A nanobody against zebrafish leucine-rich repeat-containing protein 39

Target, leucine-rich repeat-containing protein 39 (lrrc39) from Danio rerio: MTGVTVCCGTVNSIKALWETRIKKTKDDLKKEKEQKDRRAVGRLTGAWEDRIILAKLKEKIVTEEGRVILRIEKEEWKTLPPALVQLSQIQEWQLHRIGLQRIPRFISSFQSLIVLDLSRNSVTEIPKEIGKLTRLRELLLSYNRVSYVPEELGCCENLEKLELAMNRDLDELPTQLSNLKKLSHLDLSMNQFTTIPDCVVNLPSLEWLDMGSNILETLPDNIHRMEKLHTLWLPRNELEYLPDNISRMKSLDTLVLSKNKLRDIPPLMEGMSNLRFVNFRDNPLTYDVTLPDLNEDVEEEENDREMFGREFMNFYIQEARKRGSQNFTSVLNVMLEGVSETA

Starting nanobody, numbered sequentially along the chain: EVQVVESGGGLVQPGGSLRLSCAASGFTFSRYSYAMAWYRQAPGNQHERVAIITSGGSTNYPDSVKGRFTISRDNAKNTGYLQMNSLKSEDTAVYYCAARYWGEGWKPEYDYWGQGTQVTVSS

The two are predicted to dock like this:
Amino acid sequence: MTGVTVCCGTVNSIKALWETRIKKTKDDLKKEKEQKDRRAVGRLTGAWEDRIILAKLKEKIVTEEGRVILRIEKEEWKTLPPALVQLSQIQEWQLHRIGLQRIPRFISSFQSLIVLDLSRNSVTEIPKEIGKLTRLRELLLSYNRVSYVPEELGCCENLEKLELAMNRDLDELPTQLSNLKKLSHLDLSMNQFTTIPDCVVNLPSLEWLDMGSNILETLPDNIHRMEKLHTLWLPRNELEYLPDNISRMKSLDTLVLSKNKLRDIPPLMEGMSNLRFVNFRDNPLTYDVTLPDLNEDVEEEENDREMFGREFMNFYIQEARKRGSQNFTSVLNVMLEGVSETA
Amino acid sequence: EVQVVESGGGLVQPGGSLRLSCAASGFTFSRYSYAMAWYRQAPGNQHERVAIITSGGSTNYPDSVKGRFTISRDNAKNTGYLQMNSLKSEDTAVYYCAARYWGEGWKPEYDYWGQGTQVTVSS
């Protein structure tokens, strides 16, 4: 809080100070600021304030393993001052819990940026200037208020990791996101997505996807186009069915579907040889199935069975196959009487 | 206290139209992140989501109603709507309005459900 109070306001306020310092000559310094370090009053006060701000920013720079990092934590910076562009050699921004409200348009001056980590702030908008950051590999904006992703993000051709978890009004992505040929890690959890966007399905290198705690009702029939996806997190959605094509996701190793509305498990999933971890806990599956070992005096630890939910999946499919054969005549009779659905 | 109340149900002939309303009270749509959805339930079936509109305005529909149902929202009136056209006998159900609340806390799973309104499509 103190760093912002001394010389910083919003980015616009800082620019206004520079452009209007003639207009704001002595009055503001005399009345508003009883703060330390304001000894000189006048037109040159703006330049001195910029030097103070820059000195404070330089104190936040660290070098780790050959990378120049701007690291600010636990200090209020609702905006970033334009003086920051004088440090355009910075390769990482690690700005957490600083109350940042805006990514400045001057972000485009930071051509060396590889990591932009603004997690746990109040950012509402990603500026189109983000597309100028062609060296950017990681964009981390989880726990913000982003409701819109600009199409220019698709110009960040080296982007490998994008995190937008808990941007609770976020419900769509631009089609140009599919231009991210290197994107392997995408976190869209805790948002308002009602489907997996086509641009996500068309990401050619995606290996890890989290869309948990959204409002998904279905998965796209073409989900199998995600040929490199090995981890898929979908807990706490409203999925009622899985498309049969999910069984064609040959790279899938981890699939979490807990706390959905699933009634059944597609039988072809039994053939998914790479699927090691699958979780169907807390779904209203049609058949009540208990694994044989659960009748022993020693109760299974909940987390341990989650790692080996494949056993449950395969047992359920086998039981559903048996009971499905027994129920065919009953379903036909009910349908002829005009009332019932089986799904 | 947050409440949602449905209205506008009734009896209609096949091919007809109805407009359902969902009035919300105890909060304002413009101050909070809400998704609003319409569900229906026929006897012996589980709830089926037939429309959803997010706080950002995106909409989604299942194939069974796509092109016939339209969800909308009037934030100034704290009211959501479901326009149902070309109604079929299969659309006969109790229709529920639900609002999913992403309030000030970290509990985005709060749901508010109405009591339901009956829609009957028969000749």

The structures and binding effects described here may be plausible, but all are computed and none is measured.

1. The binder takes G to T at position 103, W to Y at position 106 and K to R at position 107, all in CDR3. Predicted binding is slightly weaker, so the starting design remains the incumbent. T103 only grazes target R168, as the glycine does. Y106 gains a faint contact with target M166, and neither lysine nor arginine at 107 has a lasting partner. The contacts do not explain the small loss.

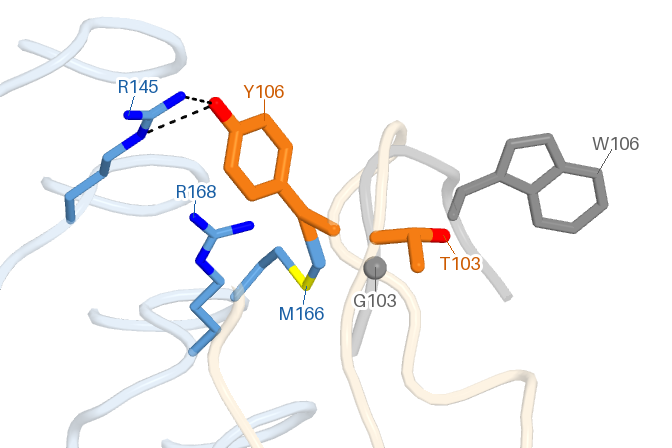
W to Y at position 106 and G to T at position 103 with target R145, M166 and R168, showing old side chains in gray (overlaid on the new pose), new ones in orange and target residues in blue. Dashes in these pictures mark polar contacts in a single prediction; the discussion ignores those that don't recur across predictions.

2. I to V at position 52, in CDR2, comes with W to Y at position 106 and K to R at position 107. The set is predicted to be helpful and becomes the incumbent. Binder I52 rests against target T194 and I215, whereas valine, one carbon smaller, keeps only T194. In CDR3, previously unengaged positions now lightly meet the target, Y106 at R236 and R107 at S213 and R236. The binder also shifts its seating. That shift may underlie the gain, but no mutation is tested alone.

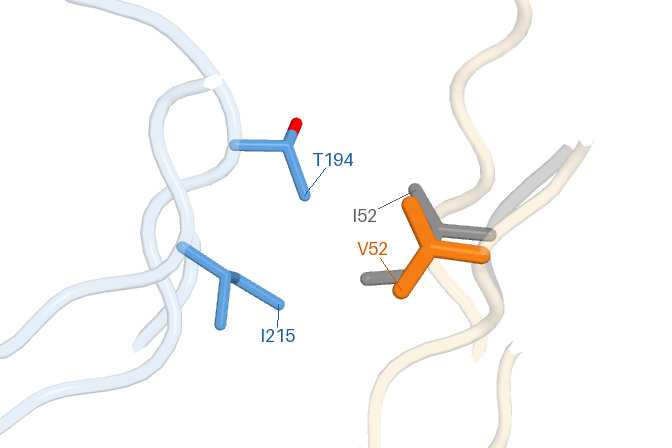
I to V at position 52, with target T194 and I215.

3. V to I at position 52 is paired with G to S at position 56. The pair is expected to hurt, and the incumbent stays. I52 recovers the contact with target I215, and S56 forms a hydrogen bond to target D171, which glycine only brushes. However, the binder moves and its S58 no longer lies against D171. The rearrangement may cost more than the added contacts return.

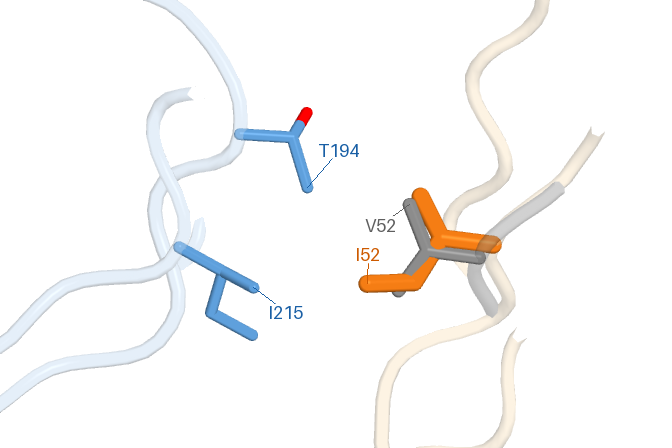
V to I at position 52, with target T194 and I215.

4. V to I at position 52 now comes with P to T at position 108. This design is inferior by the score and is dropped. I52 again spans target T194 and I215, while CDR3 position 108 has no stable partner as either proline or threonine. Removing proline could loosen the loop, but the contacts themselves offer no reason for the loss.

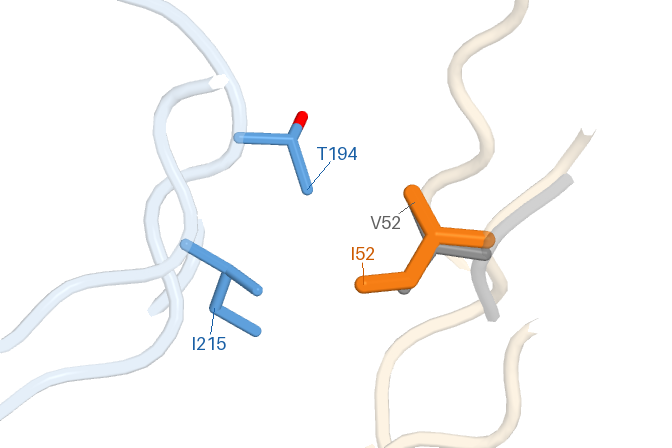
Target T194 and I215 beside V to I at binder position 52.

5. The mutations are V to I at position 52 and P to A at position 62, in the framework. Predicted binding is weaker, and neither is kept. I52 adds target I215 to its contact with T194, and A62 gives up proline's slight touch on target E217. Elsewhere, binder Y106 gains a hydrogen bond to target S213. Added contacts again fail to bring a better prediction, and the cause is unclear.

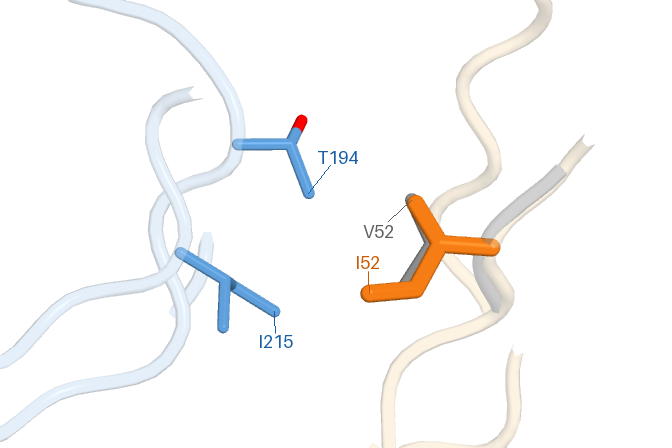
V to I at position 52, shown against target T194 and I215.

6. V to I at position 52 is combined with P to S at position 108. The combination is predicted to be harmful, leaving the incumbent from trial 2 in place. Here I52 trades target T194 for I215, and S108, like the proline, forms no lasting contact. Isoleucine is common to trials 3 through 6, which makes it a suspect, but each includes a second mutation that could be responsible.

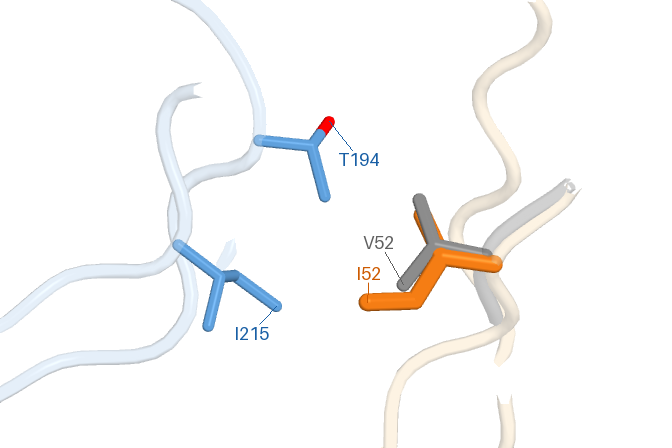
V to I at position 52 with target T194 and I215, the old binder overlaid on the new pose.

7. R to S at position 31, in CDR1, accompanies G to R at position 56, in CDR2. Predicted binding is stronger, and both enter the incumbent. Position 31 has no steady partner before or after. R56 reaches much farther than glycine: it lies along target S147, D169 and D171, hydrogen bonds to the S147 backbone and forms a salt bridge with D171. Binder S58 loses its packing against D171. A long, positive side chain suits this acidic patch and is the likely source of the gain, although the two mutations are not separated.

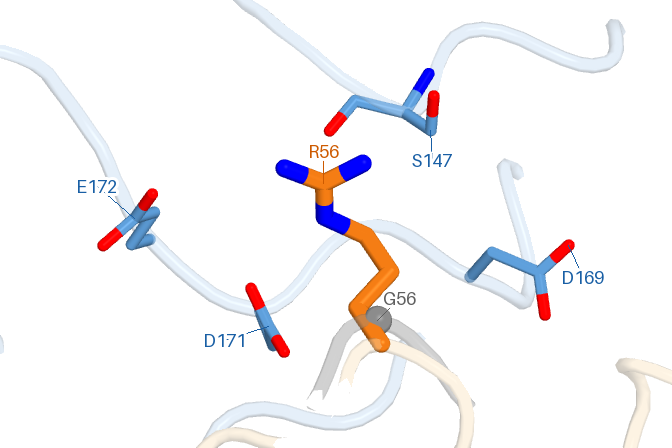
G to R at position 56, with target S147, D169, D171 and E172.

8. The trial makes R to K at position 56, G to Y at position 105 and Y to G at position 106. The result is superior by the score and becomes the incumbent. K56 preserves arginine's contacts, including the hydrogen bond to the target S147 backbone and the salt bridge with D171, so either basic residue seems to fit. Y105 skims target M166, as glycine does. G106 gives up the packing against target M190 that tyrosine has by this stage, and only brushes M166. These contacts leave the improvement unexplained.

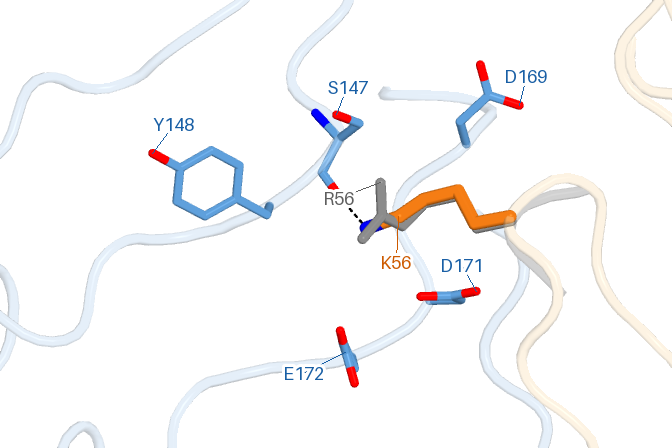
R to K at position 56, with target S147, Y148, D169, D171 and E172.

9. G to Y at position 106 is tested alone. The mutation is predicted to be harmless but brings no gain, so G106 stays. In place of glycine's faint contact with target M166, the tyrosine leans on target K26 and L29. Binder Y39, W102 and Y105 also gain packing against target E238, M166 and T25, respectively. With all this added contact making little difference, a large side chain at 106 appears dispensable.

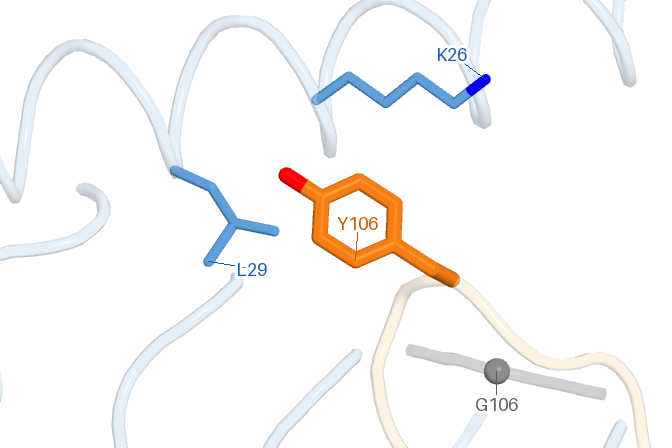
G to Y at position 106 with target K26 and L29, the old binder overlaid on the new pose.

10. Y to G at position 32, P to K at position 62 and R to W at position 107 are made together. They are expected to help, and all three are carried forward. Position 32 has no stable contact either way. K62 forms a salt bridge with target E240, where the incumbent's proline has no steady partner. Binder R107 holds a positive charge close to target R236, while W107 removes that repulsion and lies against the arginine, a favorable neighbor for an aromatic ring. Binder R49 loses its salt bridge with target E217. Better charge matching at 62, 107 or both plausibly outweighs that loss.

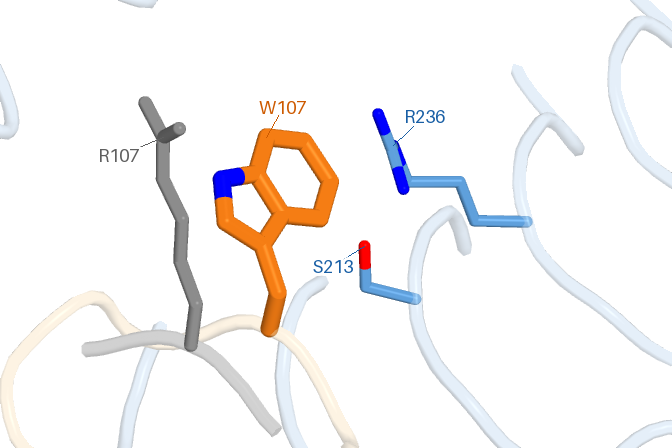
R to W at position 107 with target S213 and R236, the old binder overlaid on the new pose.

11. K to W at position 56 is paired with W to D at position 102. Predicted binding is far weaker, and the incumbent stands. In the incumbent, K56 forms salt bridges with target D171 and E172 and holds the S147 backbone. Binder W102 nestles among target R168, N191, Q192 and I215, hydrogen bonding to R168 through its own backbone and also to the backbone of N191. The mutant cannot be placed reliably on the target, so its contacts are unknown. Losing both the positive charge and the large buried ring probably removes important anchors, though their shares of the damage cannot be told apart.

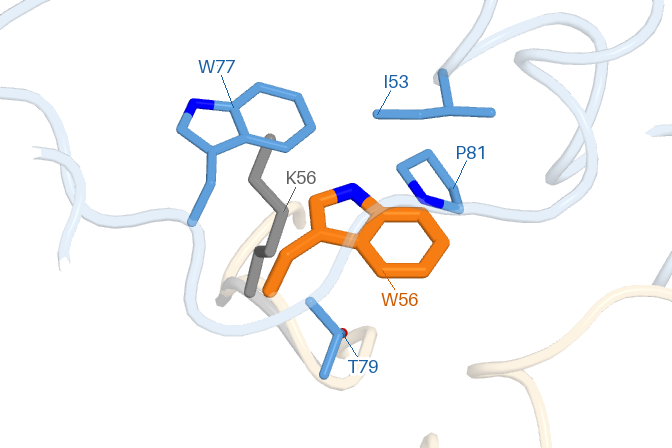
K to W at position 56 with target I53, W77, T79 and P81, the old binder overlaid on the new pose.

12. V to I at position 52 comes with W to Y at position 107. Predicted binding is essentially unchanged, and the incumbent is retained. I52 contacts target I215 in place of T194. Y107 exchanges tryptophan's firm contact with target R236 for light touches on M190, S213 and R236. Both rings are uncharged, so avoiding a positive charge here may matter more than close packing, unless the two mutations offset each other.

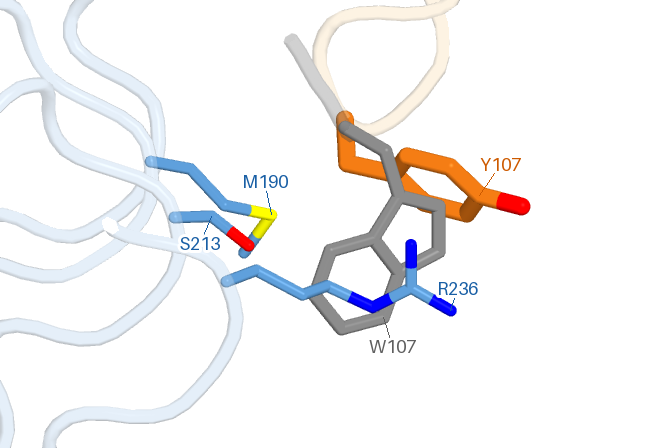
W to Y at position 107, with target M190, S213 and R236.

13. The single mutation is A to T at position 35, in CDR1. It is level with the incumbent by the score and is not adopted. Alanine just reaches target Q192 and I215, while the larger threonine presses against Q192. Binder S33 gains a hydrogen bond to target R168, and binder E104 gains contact with target W18 and a salt bridge with R145. Meanwhile, binder R100 comes off target I215, and W102 loses its packing against target R168 and its hydrogen bond to the N191 backbone. The gains and losses seem to cancel.

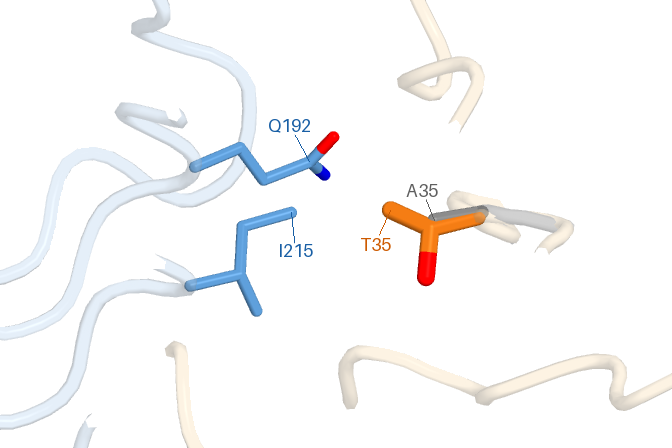
A to T at position 35 with target Q192 and I215, the old binder overlaid on the new pose.

14. V to I at position 52 is made on its own. It is predicted to be neutral, and V52 stays. The side chain swaps contact with target T194 for contact with I215, apparently an even trade. In this background either branched hydrophobic residue serves. The losses in trials 3 through 6 therefore cannot simply be assigned to isoleucine, and may reflect the accompanying mutations or the earlier background.

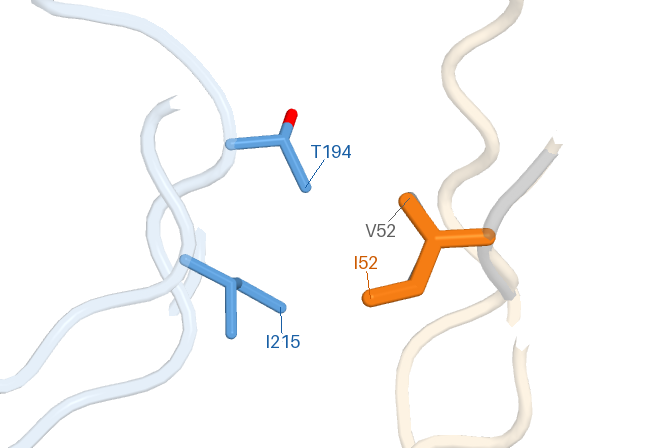
Target T194 and I215 with V to I at binder position 52, the old binder overlaid on the new pose.

The best design overall is the incumbent from trial 10: EVQVVESGGGLVQPGGSLRLSCAASGFTFSSGSYAMAWYRQAPGNQHERVAVITSKGSTNYKDSVKGRFTISRDNAKNTGYLQMNSLKSEDTAVYYCAARYWGEYGWPEYDYWGQGTQVTVSS

It differs from the start by carrying S31, G32, V52, K56, K62, Y105, G106 and W107. Its predicted binding is far stronger than that of the starting design, and its interface is modelled with confidence.

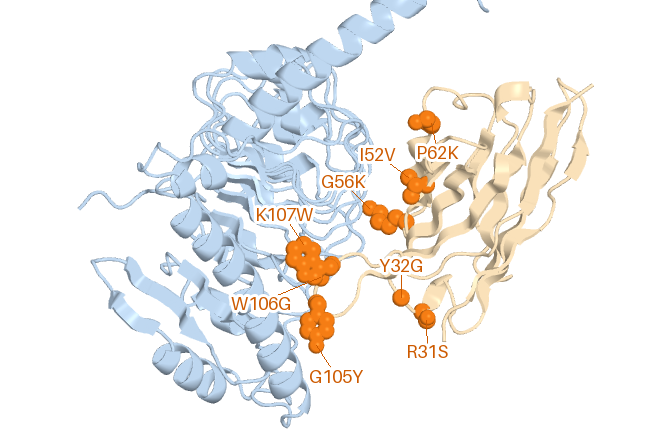
The whole final complex, with the target in pale blue, the binder in pale orange and the side chains that differ from the start as orange spheres.

The predictions favor a binder that meets the target's acidic loops with positive charges and hydrogen bond donors. Binder position 56 suits a long basic side chain, with lysine reaching target D171 and E172. Around it, the small hydroxyl residues S33, T54, S55 and S58 hydrogen bond to target D169, D171 or Q192. At a second acidic patch, binder Y39, R49 and R100 engage target E238 and binder K62 pairs with E240, while binder Q46 hydrogen bonds to target R263. Of these positions only 56 and 62 are varied, so the case for the others rests on modelled contacts.

The predictions also favor keeping tryptophan at binder position 102, among target R168, N191, Q192 and I215, and an uncharged aromatic residue at 107, beside target R236. Binder N60 and P108 add packing against target T194 and S213. Position 52 takes valine or, in the final background, isoleucine, and extra bulk at 35 or 106 brings no predicted benefit. The main thing to avoid is removing the basic residue at 56 and the tryptophan at 102 together. More tentatively, the predictions argue against a positive charge next to target R236 and against replacing binder P108.